Substitutions in a minibinder against an N-acetyltransferase

Target, an N-acetyltransferase or one domain of it: MTIQYLEGKHRFYVPGLAGEPDVAEVTFQREGDNIGIIDHIYVNPNYRGQGIAEHLFELAVEKLKQEGRKIIPVCSYAKVQFERKTHLQHLLVKE

Starting binder, 83 residues: SEEMRRLREEFQERLDDLLDEFIALRPKKGGRKQWKKLDEKVRKIREKLRKISDPKEFKKVMDEELKKLREELDKAKEELKKQ

In silico complex, binder last:
């Protein structure tokens, strides 16, 4: 089954089957014109091990970057991803 | 079901509208701890509704939770008028 990633206004997500809950999502908020906050990533436990959380994180980062925003990672997953992916650290709000 | 799909879509649309209003109220700097509590409430609402598959229960909980968020937004707007 192909994993389909969809864009919402404040999230990216993987939809469930008709009427079922979404399989996964990354949620983010905007603060002013220049800051994005990645506040939560959820993946249904039955879908772990398929790279879904990482892809959602990348989608959120790319979206916020395209908007010209620096990023505050609030959830632990996002914090760890920025620690591991040094090429993204220039996007962090540090000051 | 199609009804549940439409209800989940309705929730996201109504939540997105509320979040846009909250984002407009957020300070550019500082106060982030106060608004972090809002973000946690939104996360809990998403989690709660994710577990509901009955359309009547979903709509009831959705309407209740979004009303609470609307009330919190209105209170925040009133507090900003005092500044």
């Amino acid at each position: 089954m192909t994993i389909q990633y969809l864009e919402g206004k404040h999230r990216f997500y993987v939809p469930g089957l008709a009427g079922e809950p979404d399989v996964a999502e990354v949620t983010f908020q905007r603060e002013g014109d220049n800051i994005g906050i990645i506040d939560h990533i959820y993946v249904n436990p039955n879908y772990r091990g398929q790279g879904i959380a990482e892809h959602l994180f990348e989608l959120a980062v790319e979206k916020l970057k395209q908007e010209g925003r620096k990023i505050i990672p609030v959830c632990s997953y996002a914090k760890v991803q920025f620690e591991r992916k040094t090429h993204l650290q220039h996007l962090l709000v540090k000051e | 079901s199609e009804e549940m799909r439409r209800l989940r879509e309705e929730f996201q649309e109504r939540l997105d509208d509320l979040l846009d209003e909250f984002i407009a109220l957020r300070p550019k700097k500082g106060g982030r701890k106060q608004w972090k509590k809002l973000d946690e409430k939104v996360r809990k609402i998403r989690e709660k509704l994710r577990k509901i598959s009955d359309p009547k229960e979903f709509k009831k909980v959705m309407d209740e939770e979004l009303k609470k968020l609307r009330e919190e937004l209105d209170k925040a707007k009133e507090e900003l008028k005092k500044q």

The site is a stretch of target strands and their neighbouring loops. Binder helix 1 runs from the target loop A18 to P21, past target K9, H10 and R11, to Q29 and R30. Helix 2 crosses strands that carry the target's acidic E25, E31 and D39, along with H40, Y42 and I72. All structures and effects on binding described here are computed, and none has been measured. Each mutant is compared with the working design, the best sequence up to that point.

Mutant 1. M4->N ranks worse than the starting design. Binder M4, early in helix 1, lies against target G19, whose lack of a side chain leaves the loop backbone accessible. Asparagine is shorter and more polar and may cover that surface less well, although the mutant cannot be placed on the target reliably enough to tell. M4 stays.

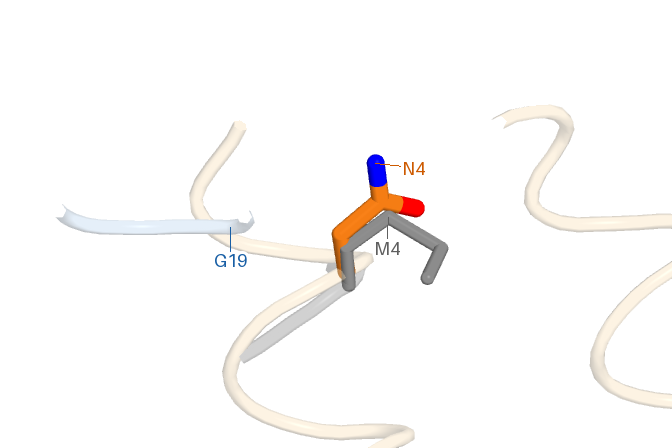
M4->N beside target G19, with the old side chain in gray, the new one in orange and the target in blue. These views use one predicted model apiece and draw its polar contacts as dashes; only those that persist from model to model count as bonds in the text.

Mutant 2. R8->K is predicted to be very harmful. Binder R8, in helix 1, donates a hydrogen bond to the backbone of target G19 and rests on E20 and P21. The lysine mutant has no dependable modelled position. Since the charge is conserved, the loss may reflect shape: lysine lacks the broad, flat end that arginine can lay against a loop.

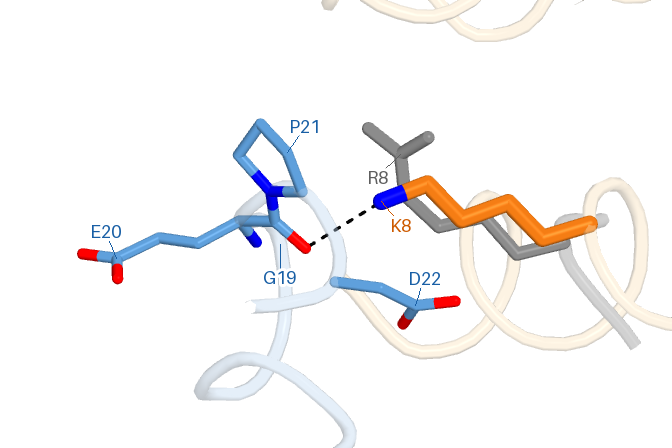
R8->K with target G19, E20, P21 and D22.

Mutant 3. With R26->L, predicted affinity is higher. Binder R26, at the end of helix 1, only grazes target Q29, R30 and I37. Leucine settles against target E31, and binder W35 gains contact with target Q29. Closer packing around this end of the helix plausibly explains the gain. L26 enters the working design.

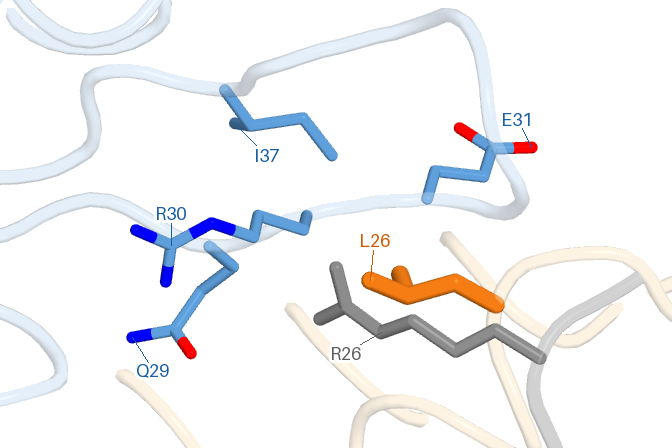
R26->L with target Q29, R30, E31 and I37.

Mutant 4. R5->Q/L19->F/R50->D ranks far lower and is dropped. In helix 1 of the working design, R5 is at the edge of contact with target G19, as is L19 with target H10 and Q29. R50, in helix 2, lies against target P21 and Y42 and forms a salt bridge with E25. The mutant's placement is uncertain. An aspartate near the acidic E25 is a likely liability, but the three substitutions cannot be separated.

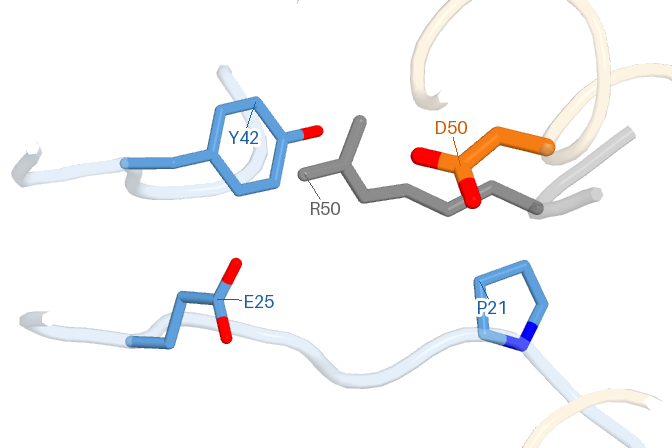
R50->D with target P21, E25 and Y42.

Mutant 5. R46->K ranks far better. Binder R46, in helix 2, touches and pairs with target E25 but also sits near the positive charge of target R11. Lysine keeps the salt bridge without that close approach. Its compact charged tip probably suits a spot where acidic and basic target residues are neighbours. K46 is carried forward.

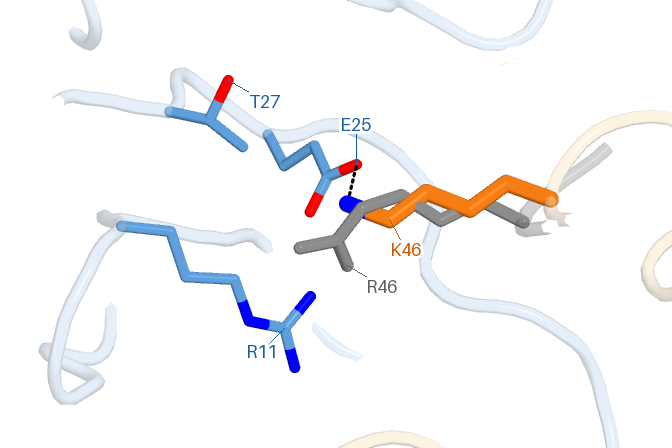
R46->K with target R11, E25 and T27.

Mutant 6. For R5->T/P27->N/R50->Y, predicted affinity is much lower. Binder T5 gains a hydrogen bond to the backbone of target G19, but other contacts thin out. In the loop after helix 1, P27 rests on target E31, whereas N27 only brushes E31 and G32. Y50 keeps target P21 and loses Y42. Binder L19 and R32 also lose their packing on target H10 and E31, respectively. No single substitution can be blamed, and none is kept.

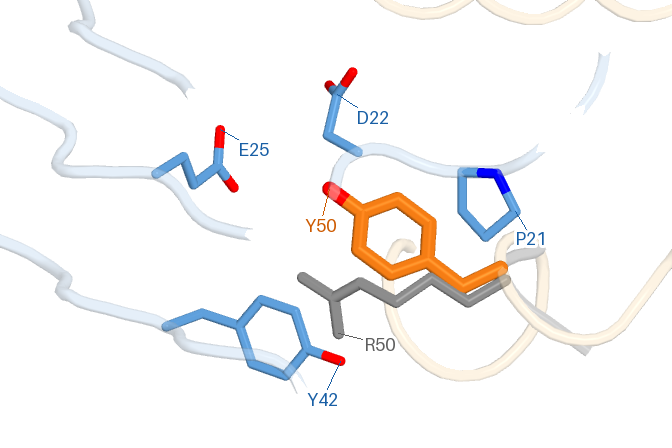
R50->Y with target P21, D22, E25 and Y42.

Mutant 7. S1->R is predicted to be harmful. At the binder's N terminus, serine and arginine both make only marginal contact with target A18 and G19, so the contacts do not explain the drop. S1 stays.

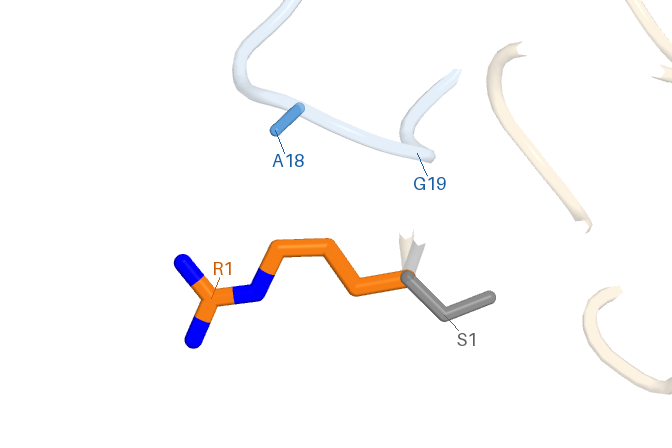
S1->R with target A18 and G19.

Mutant 8. R8->V ranks far worse than the working design. The substitution removes the arginine that reaches target G19, E20 and P21, and no trustworthy arrangement of the complex results. Valine is probably too short to reach the loop, and its branching close to the backbone is also unfavorable in a helix.

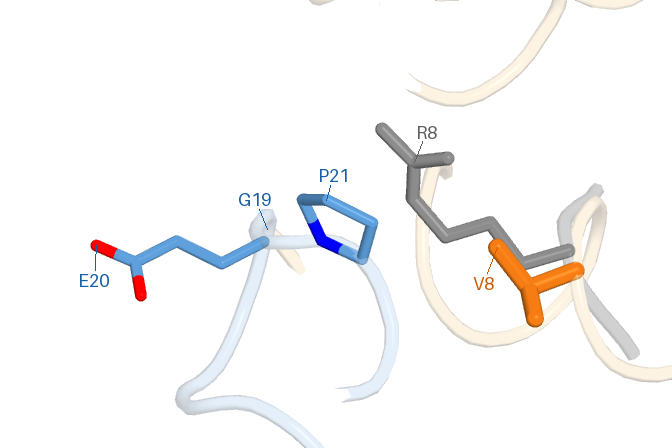
R8->V with target G19, E20 and P21.

Mutant 9. R5->K is predicted to be harmless, with no clear gain. Either side chain only skims target G19 from helix 1, consistent with a peripheral position that accepts a conservative exchange. The working design keeps R5.

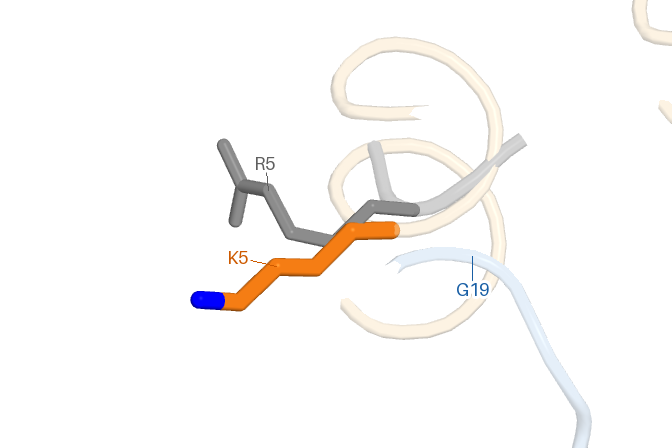
R5->K beside target G19.

Mutant 10. L26->H ranks lower. Binder L26 sits against target E31 and I37, while histidine hardly reaches E31. The loss spreads: binder I23 comes away from target H10, and binder P27 and R32 no longer pack against target E31. The rigid, polar ring appears to fit poorly here and to loosen its neighbours. L26 is retained.

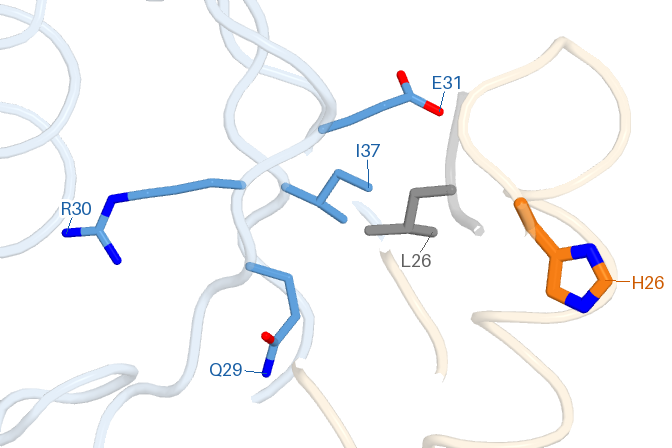
L26->H with target Q29, R30, E31 and I37.

Mutant 11. I23->T is predicted to be helpful. Binder I23, in helix 1, leans on target H10, whereas threonine makes only light contact with H10, Q29 and R30. Binder R32 also loses target I72. These thinner contacts do not account for the gain, though a smaller, more polar residue may suit the polar surroundings. T23 joins the working design.

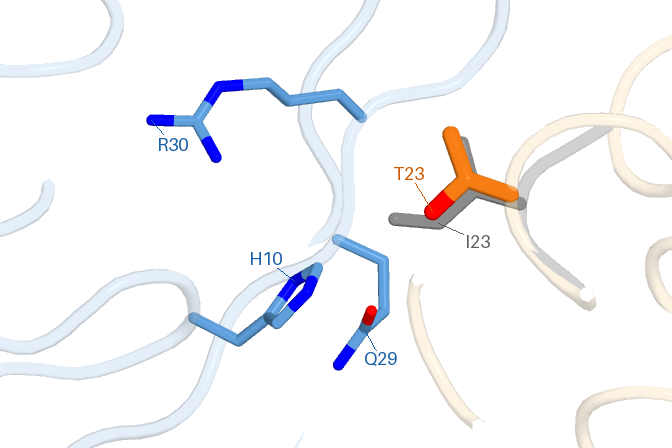
I23->T with target H10, Q29 and R30.

Mutant 12. F22->I/L26->R/D39->M ranks higher, and all three substitutions are carried forward. Binder position 22, in helix 1, has no lasting target contact with either residue. R26 keeps the contact with target I37 and forms a salt bridge with target E31, which binder R32 gives up. In helix 2, binder D39 lies close to the target's own D39; methionine removes this pairing of negative charges and rests on target Q29. Farther away, binder S1 gains a backbone hydrogen bond to target A18, and binder D16 bonds to target H10 and takes over packing on target K9 from binder D20. Relief of repulsion is a reasonable explanation, but no substitution is isolated. Given mutant 3, arginine at 26 may depend on its new neighbours or simply be carried by them.

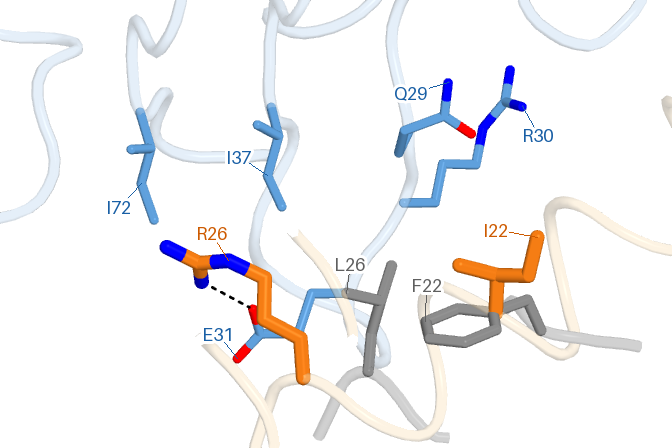
L26->R and F22->I with target Q29, R30, E31, I37 and I72.

Mutant 13. D16->S leaves predicted affinity about the same. Binder D16, in helix 1, touches target K9 and H10 and hydrogen bonds to H10. Serine preserves that bond and the K9 contact, and binder L19 picks up target Q29. A small hydrogen-bonding group seems sufficient here, with or without a charge. D16 stays.

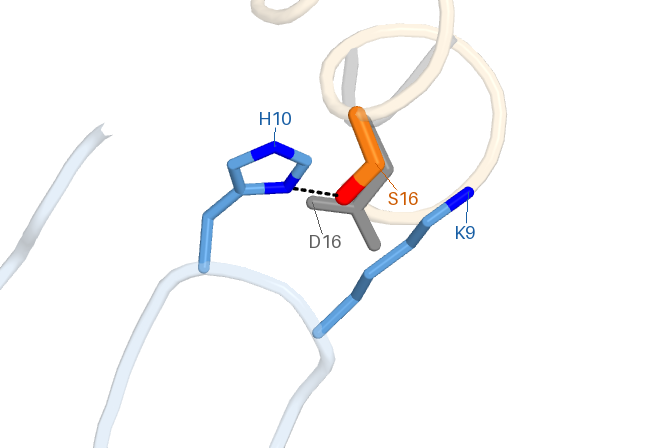
D16->S with target K9 and H10.

Mutant 14. T23->Y/W35->Y/L66->I is predicted to be strongly harmful. Binder T23 now lies against target Q29 and E31, and tyrosine shifts to H10 and Q29. In helix 2, W35 covers target I37, D39 and V74; Y35 instead touches Q29 and hydrogen bonds to target D39. Position 66, in helix 3, makes no persistent target contact in either form. Binder D16 loses its bond to target H10, and binder M39 leaves target Q29. Uncovering the nonpolar I37 and V74 may be costly, but added bulk at 23 or a change within the binder could contribute too.

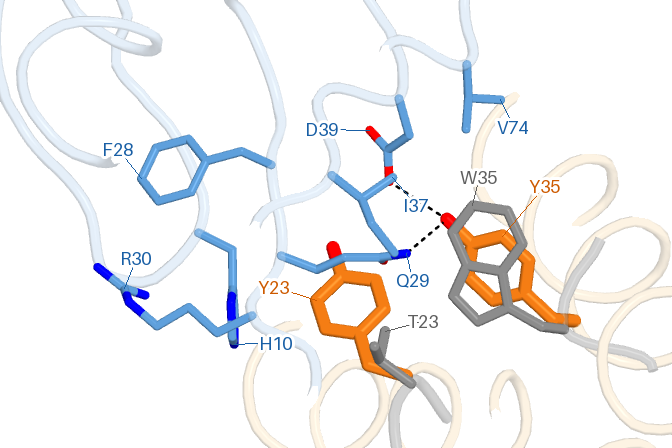
T23->Y and W35->Y with target H10, F28, Q29, R30, I37, D39 and V74.

Mutant 15. S1->D ranks level with the working design. The backbone hydrogen bond between binder S1 and target A18 gives way to glancing contact with A18 and G19, which suggests that the bond contributes little. S1 is kept.

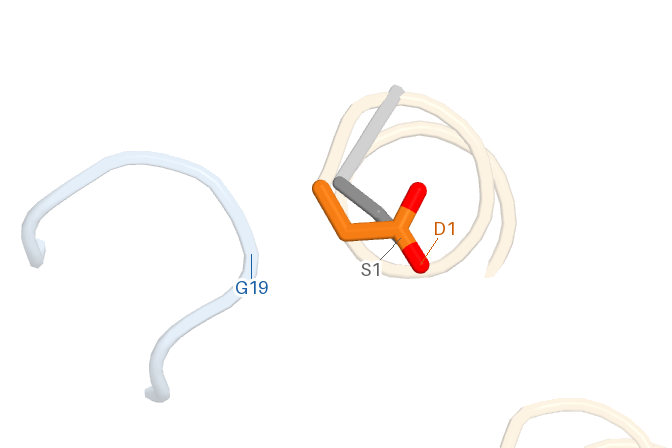
S1->D beside target G19.

Mutant 16. With S1->T, the ranking is essentially unchanged. Threonine makes the same bond to target A18 as serine, as expected for a similar residue interacting through its main chain. The substitution is not adopted.

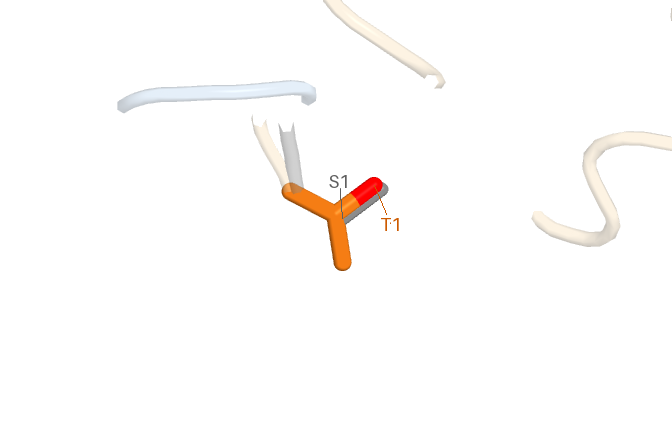
S1->T, with no target residue near enough to be drawn.

Mutant 17. T23->N is predicted to be neutral. Asparagine stays against target Q29 and adds a hydrogen bond to it but gives up E31, while binder W35 loses target D39 and V74. The gains and losses may offset one another. T23 remains.

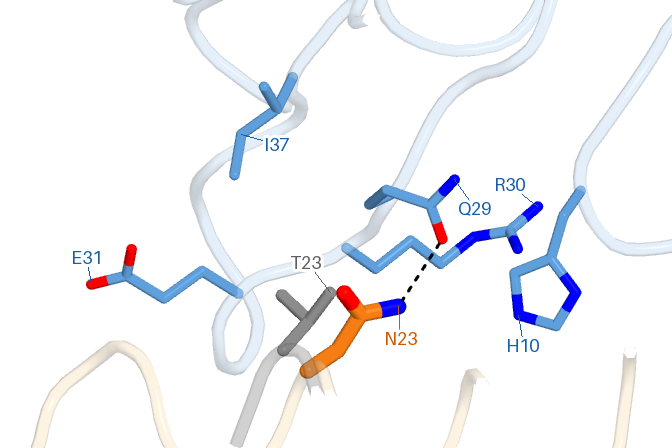
T23->N with target H10, Q29, R30, E31 and I37.

Mutant 18. R8->Y ranks about the same. Tyrosine rests on target P21 without arginine's contact with E20 or its hydrogen bond to G19. Set beside the large losses with lysine and valine, though those arise in earlier working designs, this suggests that a long side chain with a flat end against the proline matters more than the charge or the bond. R8 stays.

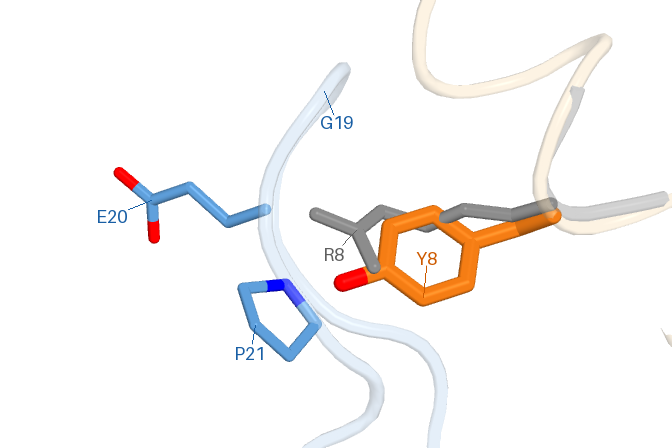
R8->Y with target G19, E20 and P21.

The best design overall is mutant 12, which ranks far better than the start. Its net substitutions are F22->I/I23->T/D39->M/R46->K, with position 26 back at arginine.

Final binder: SEEMRRLREEFQERLDDLLDEITALRPKKGGRKQWKKLMEKVRKIKEKLRKISDPKEFKKVMDEELKKLREELDKAKEELKKQ

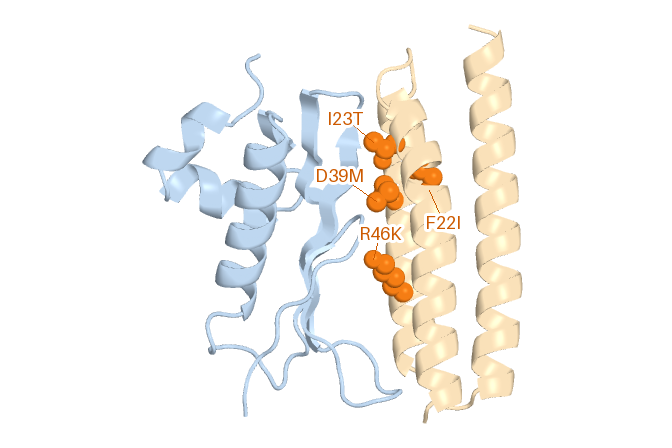
The whole final complex, with the target in pale blue, the binder in pale orange and the side chains that differ from the start as orange spheres.

Against this target, the predictions favor a helix 1 that covers the A18 to P21 loop, with methionine at binder position 4 and a large, flat-ended residue, arginine or tyrosine, at 8. Small polar residues suit binder 16 (aspartate or serine) and 23 (threonine or asparagine), while binder D20, never varied, pairs with target K9 and bonds to H10. Position 26 accepts leucine, or arginine in the company of I22 and M39, against target E31 and I37.

Along helix 2, the predictions favor careful placement of charge. Lysine at 46, pairing with target E25 while staying clear of R11, gives the clearest gain from one substitution. The best design also has W35 over target I37 and V74, an uncharged M39 in place of an acid facing target D39, and R50 against target P21 and Y42, although the evidence for these three comes only from combined substitutions. The predictions argue against arginine at binder position 1, asparagine at 4, lysine or valine at 8, histidine at 26 and, by inference, like charges held close together across the interface.